User: I have a 64-residue minibinder for the lipopolysaccharide transport periplasmic protein LptA from Candidatus Schneideria nysicola. How does it sit on the target?

Target: MVLANTTDKKNPIYIQSQNQSINMETGIITFTGNIVITHSTIEIHADKVIITYSNKNSNSASIIKGYGQPIKIYCFFEKNGEKIYAQSEKICYDINNNIILLTDNAYIKKINGTIKSDCISFLIKEKRIEAFSTNSRQQVVTTLLHPEIFKSK

Starting design: PAYILRKTEDITVIYDPDRDGGVADIEVDISSEEGLRAFKDALKRIRRRNPNAKINVRIVFADQ

Predicted complex (target, then binder):
Amino acid sequence: MVLANTTDKKNPIYIQSQNQSINMETGIITFTGNIVITHSTIEIHADKVIITYSNKNSNSASIIKGYGQPIKIYCFFEKNGEKIYAQSEKICYDINNNIILLTDNAYIKKINGTIKSDCISFLIKEKRIEAFSTNSRQQVVTTLLHPEIFKSK
Amino acid sequence: PAYILRKTEDITVIYDPDRDGGVADIEVDISSEEGLRAFKDALKRIRRRNPNAKINVRIVFADQ
Repeated sequence: MVLANTTDKKNPIYIQSQNQSINMETGIITFTGNIVITHSTIEIHADKVIITYSNKNSNSASIIKGYGQPIKIYCFFEKNGEKIYAQSEKICYDINNNIILLTDNAYIKKINGTIKSDCISFLIKEKRIEAFSTNSRQQVVTTLLHPEIFKSK
Repeated sequence: PAYILRKTEDITVIYDPDRDGGVADIEVDISSEEGLRAFKDALKRIRRRNPNAKINVRIVFADQ
């Protein structure tokens, strides 16, 4: 149990899984079996999760790679109660930048819309979704799927 | 009852044999090789104590 009453700027990542292994030579930490990751308002369910430690880069990015059929992602925004569901077969979660890159059959559902793509970048704090298609090298313009919904009184 | 199985600057391991058939909570700072080694040793120790333990991990990353 960790008390969050210090000035620690780091926000730890909670990972529950059936199996955990560490290869000290490669710095690869592998989690398998009914994985649940919790970080801030994000909950991720996956089949395999890989975290790579590298001391050659003393500022190594806090990157979590996940794999599933599909990976399921639940995000809850406390201020407006909005829930976002996402899925894909692969993710790359950049913890420090609050960005989830979803690849392979990527799909995001918000209260007023859905987007599907080969590749979706979800900027969590900004509530911004960028969808890409890799098959024609076309860049997909950032789409705001939902206008701001005003709550009734 | 839960008790501290190990505590260092890099890792804290709390084990509760009475919760859900045995639950270990690991908090680890993997910003150093010492922390990563402590994590590996902790996993080994928990599995020797209870092969069926549920293991929850809190990982602290290096800050940018």

Advisor: The binder's fourth strand runs along a target strand, with backbone hydrogen bonds from V57 and I59 to the target's I15 and I13. Its first helix lays L36, F39, K40 and L43 across a surface formed by the target's Q20, I22, M24, I29 and Y53. Past the strand, binder F61 rests against the target's I13, I51 and S62. All structures and outcomes here are computed, so every statement about binding is a prediction rather than a measurement.

User: What happens with K40→A and R58→A in the binder?

Advisor: The pair is predicted to be very helpful and becomes the running best. On the helix, A40 still meets the target's I22 and M24, though lysine's hydrogen bond to the I22 backbone is gone. On the strand, A58 keeps arginine's contact with target Y14. Long, charged side chains may be unnecessary here, but this variant cannot divide the credit.

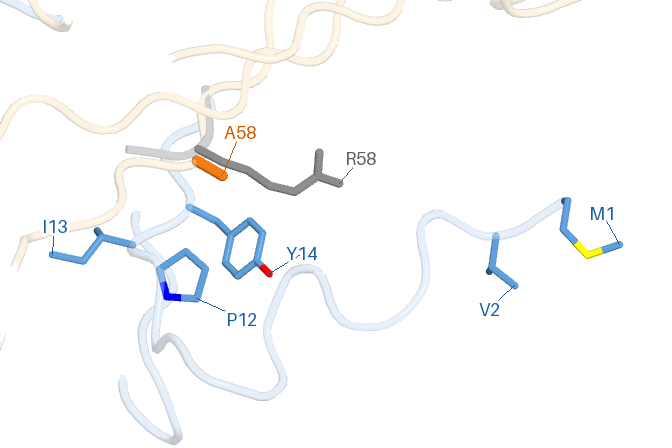
R58→A near the target's P12, I13 and Y14, with the old side chain gray, the new one orange and target residues blue. Dashes in these pictures mark polar contacts in a single prediction; some don't hold up in repeat predictions, and the text doesn't count them.

User: Building on that, what about S31→L with R47→Y?

Advisor: The calculation strongly disfavors them. In the binder's loop, L31 only grazes the target, as serine did. On the helix, Y47 hydrogen-bonds to target Q20, but binder E33 loses its backbone hydrogen bond to target Y53. Either substitution could be responsible.

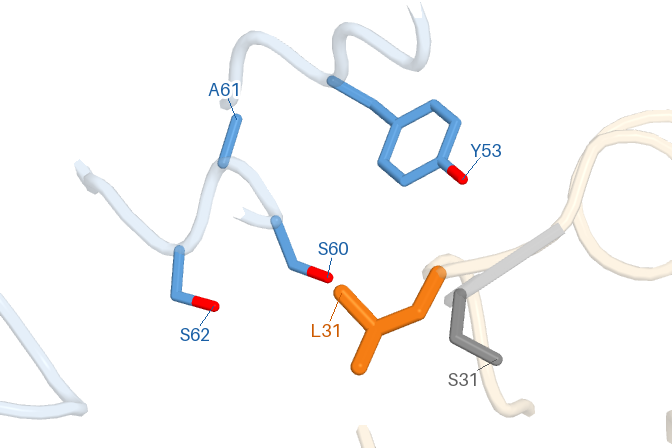
S31→L beside the target's Y53, S60, A61 and S62.

User: And Q64→N, at the binder's C-terminus?

Advisor: It is predicted to be harmless, with no gain, so Q64 stays. Glutamine only brushes the target's N11, I95 and N96, and the shorter asparagine has no lasting contact. There seems to be little to lose.

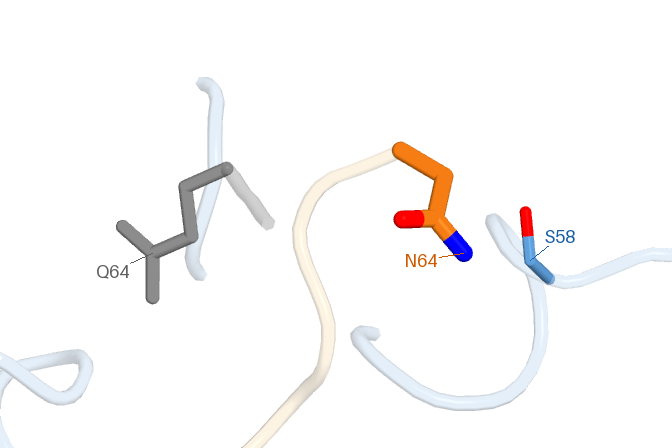
Q64→N near target S58, with the old binder laid onto the new pose.

User: How do K54→Q and V57→I fare?

Advisor: The calculation is indifferent, and neither is kept. Both lie on the binder's fourth strand, where Q54 comes just within reach of target Q16. I57 preserves valine's backbone bond to target I15 and its contact with F31, and also reaches Q20. The extra methylene apparently fits without adding much.

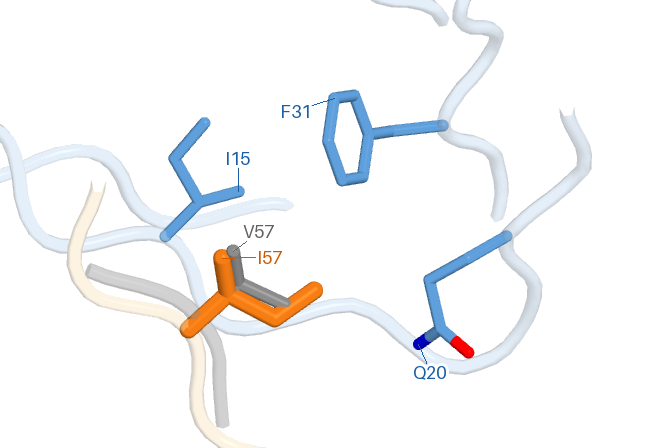
V57→I among the target's I15, Q20 and F31.

User: What about L43→Y together with Q64→R?

Advisor: This variant is predicted to be very harmful. Y43 gains a hydrogen bond to the target's Q20 backbone but gives up leucine's contact with I22, which binder L36 also loses. R64 merely skims target S58. Disrupted hydrophobic packing is a plausible cause, though the substitutions are not separated.

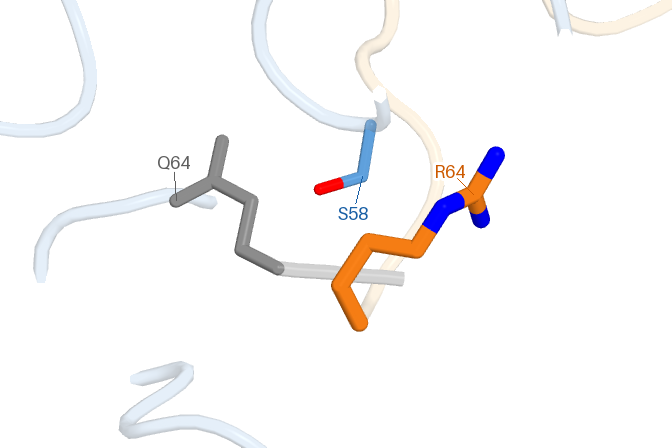
Q64→R near target S58, with the old binder superimposed on the new pose.

User: Does Q64→F change anything?

Advisor: It is disfavored by the calculation. The ring settles against target N96 and binder F61 gains target I95, while binder R37 leaves target M24. Asparagine may be a poor partner for a greasy ring, but the contacts offer no clear explanation.

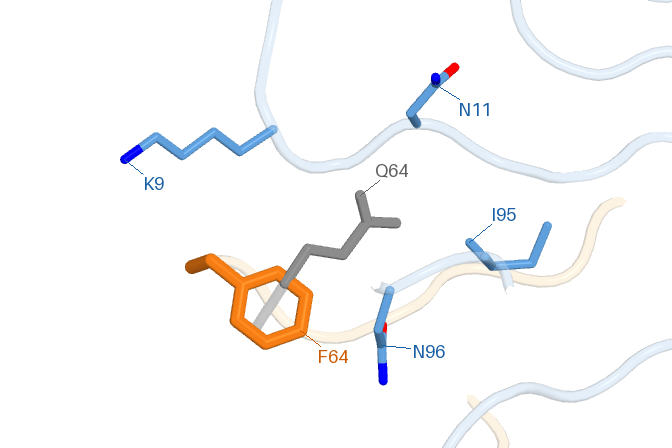
F64 from Q64→F, with the target's K9, N11, I95 and N96.

User: What does V60→T do?

Advisor: It is predicted to be helpful, and joins A40 and A58 in the running best. Valine at this strand position touches the target's K10 and P12, whereas threonine keeps only K10. Target F31 also trades binder V57 for F39. Threonine retains the branched shape that suits strands, and its hydroxyl may be more comfortable beside a lysine.

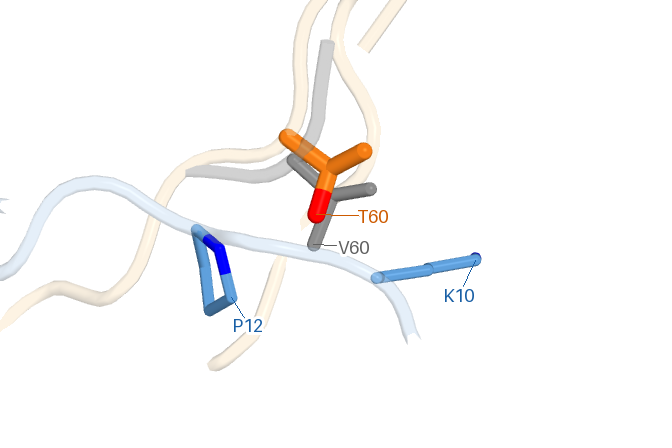
V60→T next to the target's K10 and P12.

User: How about I55→H and N56→S?

Advisor: The calculation weighs heavily against them. H55 keeps isoleucine's contact with target Q20 and adds hydrogen bonds to it and to the S17 backbone, while S56 stays as peripheral as asparagine. However, binder R47 loses its hydrogen bonds to the target's Q18 backbone and Q20. The new bonds may come at the expense of more useful ones.

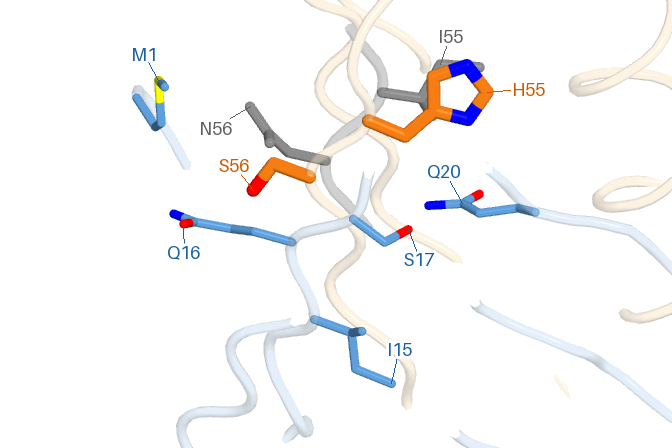
I55→H and N56→S alongside the target's I15, Q16, S17 and Q20.

User: And I59→M?

Advisor: The prediction is that it is harmless but no improvement, so I59 remains. Methionine keeps the backbone bond to target I13 and loses the contact with F31, while binder T60 picks up target P12. Strand pairing depends on the main chain, which may explain the tolerance.

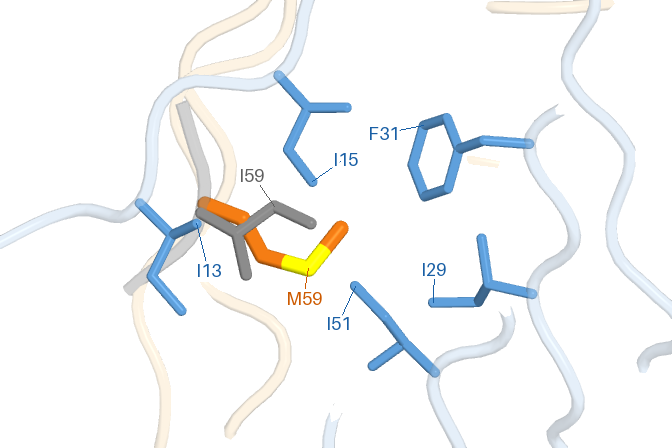
I59→M amid the target's I13, I15, I29, F31 and I51.

User: What if binder S32 becomes aspartate, S32→D?

Advisor: That comes out neutral in the calculation and is not carried forward. Either loop residue has only a glancing contact with target Y53, so the charge probably faces solvent. Binder F39 loses target F31 without evident cost.

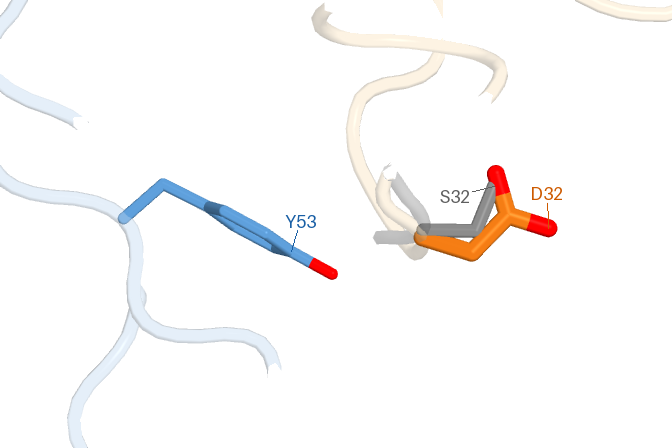
S32→D near the target's Y53.

User: How does A58→I do?

Advisor: It is strongly disfavored by the calculation. Alanine meets only target Y14, while isoleucine also reaches P12, and binder F39 parts from target F31. The added bulk may keep the paired strands from seating well.

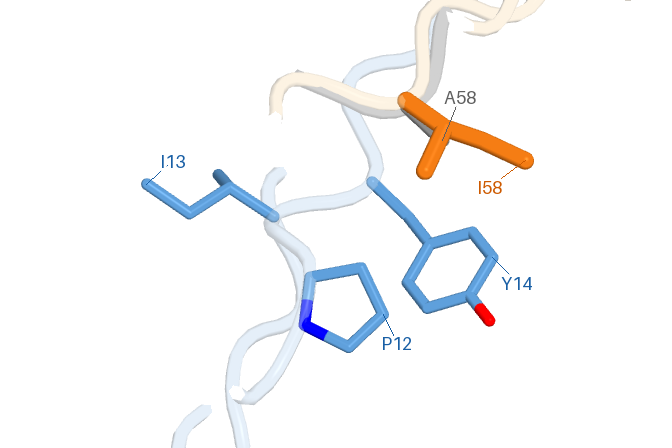
A58→I against the target's P12, I13 and Y14.

User: And A58→R, restoring the original residue?

Advisor: Reverting is predicted to be very harmful. Like isoleucine, arginine spans the target's P12 and Y14, and target F31 shifts from binder F39 to V57. With a hydrophobic and a charged replacement both faring badly, size is the likely problem. This also suggests that R58→A contributed to the first variant's gain.

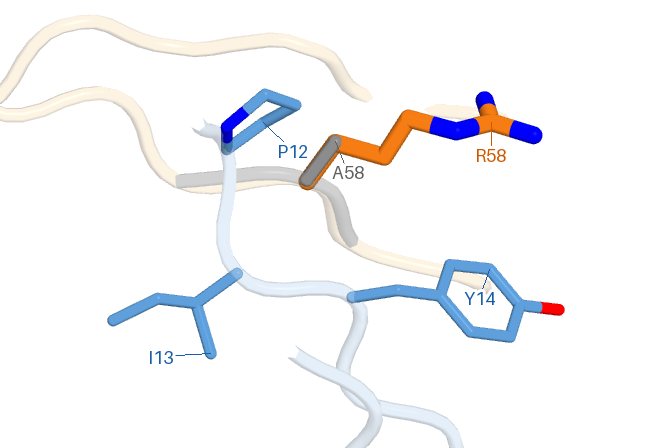
A58→R beside the target's P12, I13 and Y14.

User: What about S32→W with L36→M?

Advisor: The calculation disfavors the combination. W32 gets no more purchase on target Y53 than serine does. M36 retains the target's M24, I29 and Y53 but misses I22, and binder F39 loses target F31. Branched leucine may fill this patch better, although the tryptophan could share the blame.

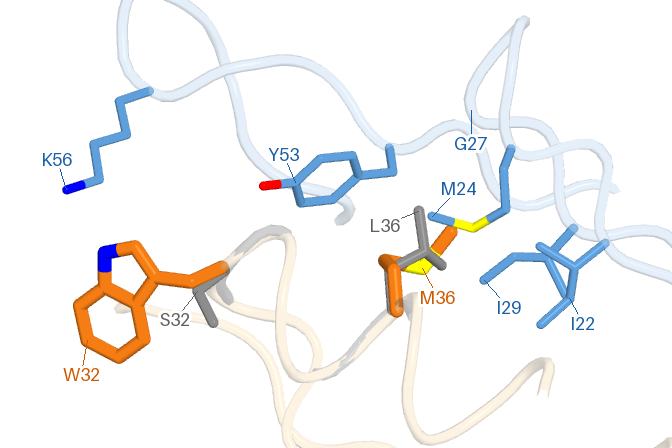
L36→M and S32→W with the target's I22, M24, I29 and Y53.

User: What does L43→W give?

Advisor: A substitution predicted to be very harmful. Tryptophan keeps target Q20 but exchanges I22 for S21. Binder L36 also loses target I22, F39 loses F31, and R47 loses its bond to Q20. The loss of I22 echoes the tyrosine variant, suggesting that large rings here disturb the helix's fit.

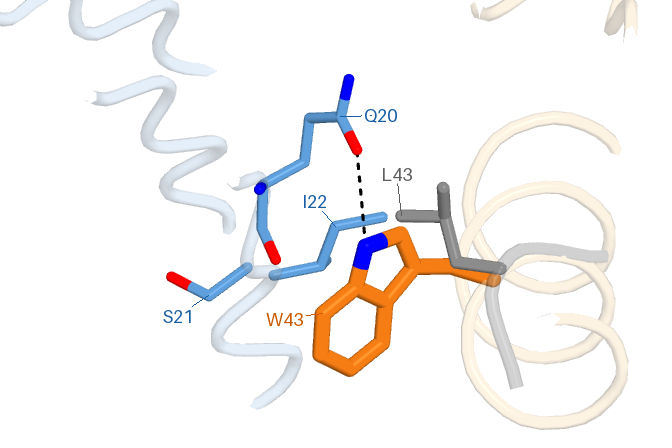
L43→W by the target's Q20, S21 and I22.

User: And S31→L on its own?

Advisor: Alone, it is predicted to be harmful. L31 gains a backbone hydrogen bond to target Y53, but binder F39 and I59 both lose target F31, perhaps because the loop shifts. It may therefore explain part of the earlier result with R47→Y.

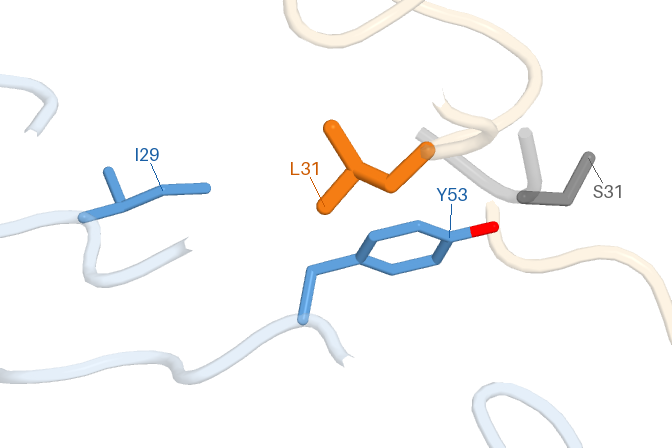
S31→L near the target's I29 and Y53.

User: How do I30→A and E33→L turn out?

Advisor: Together they are predicted to be harmless, without benefit, and are left out. Isoleucine has only light contacts here, and the backbone bond to target Y53 passes from binder E33 to A30. Binder F61 gains target Y53 while I59 loses F31, so the changes may roughly cancel.

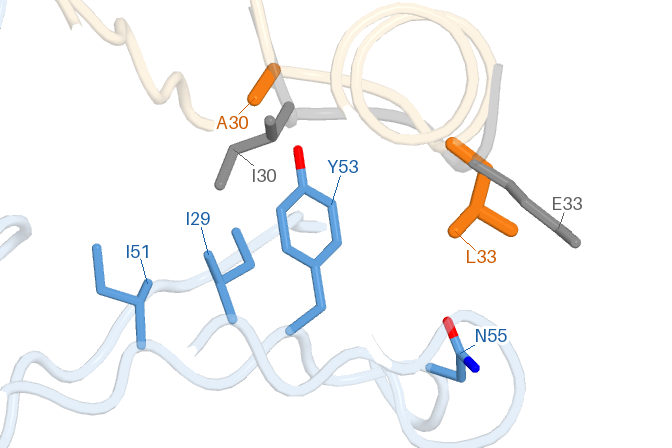
I30→A and E33→L around the target's I29, I51, Y53 and N55.

User: What about D29→P and L36→Q?

Advisor: They are heavily disfavored by the calculation. Proline, in the binder's third strand, removes aspartate's salt bridge to target K10. Q36 keeps the target's I22 and M24 but loses I29 and Y53, and binder A40 and L43 both leave I22. Losing the charge pair or putting an amide on a hydrophobic patch could each be costly.

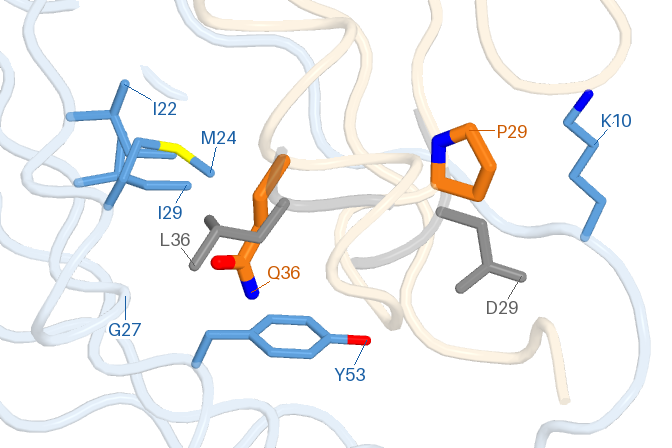
L36→Q and D29→P with the target's K10, I22, M24, I29 and Y53.

User: And V57→Y with A58→L?

Advisor: The pair is predicted to be very harmful. The model cannot place this binder reliably, so it is unknown what replaces the V57 backbone bond to target I15 or the A58 contact with Y14. Crowding would fit the other results at binder position 58, but that is a guess.

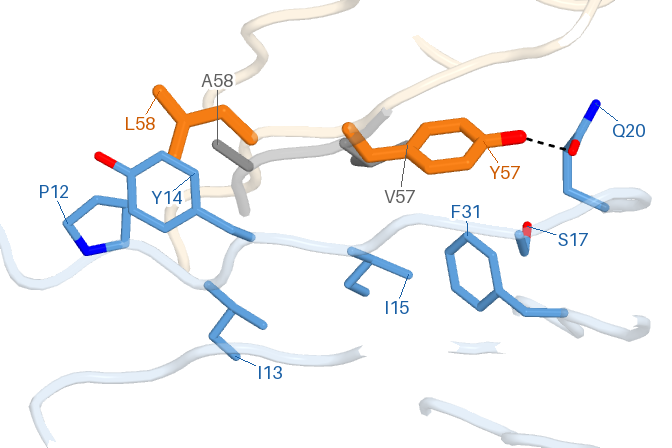
V57→Y and A58→L near the target's Y14, I15, Q20 and F31.

User: Which design comes out best overall?

Advisor: The one carrying K40→A, R58→A and V60→T. It is strongly favored over the start by the calculation, and its interface is modelled with confidence.

Final design: PAYILRKTEDITVIYDPDRDGGVADIEVDISSEEGLRAFADALKRIRRRNPNAKINVAITFADQ

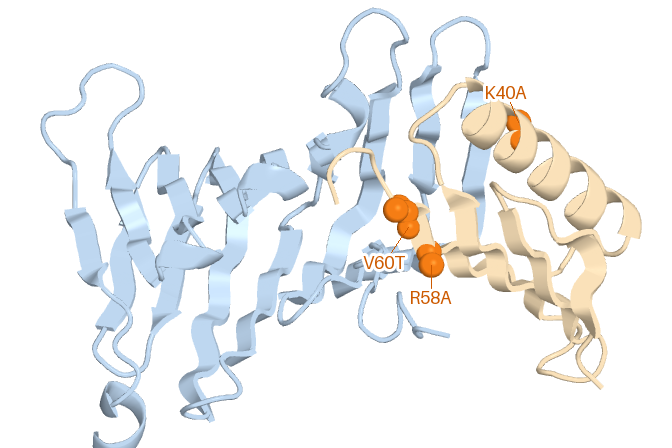
The whole final complex, with the target pale blue, the binder pale orange and side chains that differ from the start as orange spheres.

User: So what does this target want from a binder?

Advisor: The predictions favor a paired strand beside a closely fitting helix. On the strand, binder positions 57 and 59 bond to the backbone of the target's I15 and I13, and tolerate similar medium-sized hydrophobic residues. Position 58, facing target Y14, does best as alanine, and position 60, beside target K10, prefers threonine to valine.

On the helix, the favored design covers the target's patch of I22, M24, I29 and F31 with L36, F39, A40 and L43. Around this core it keeps binder D29 paired with target K10, R47 bonded to Q18 and Q20, I55 against Q20, and F61 against I13 and I51, though those roles are not tested singly.

The predictions argue against bulk at binder position 58, large rings at 43, leucine at 31 and phenylalanine at 64. Extra contacts or hydrogen bonds are no guarantee of better predicted binding, especially when they draw the helix away from target I22.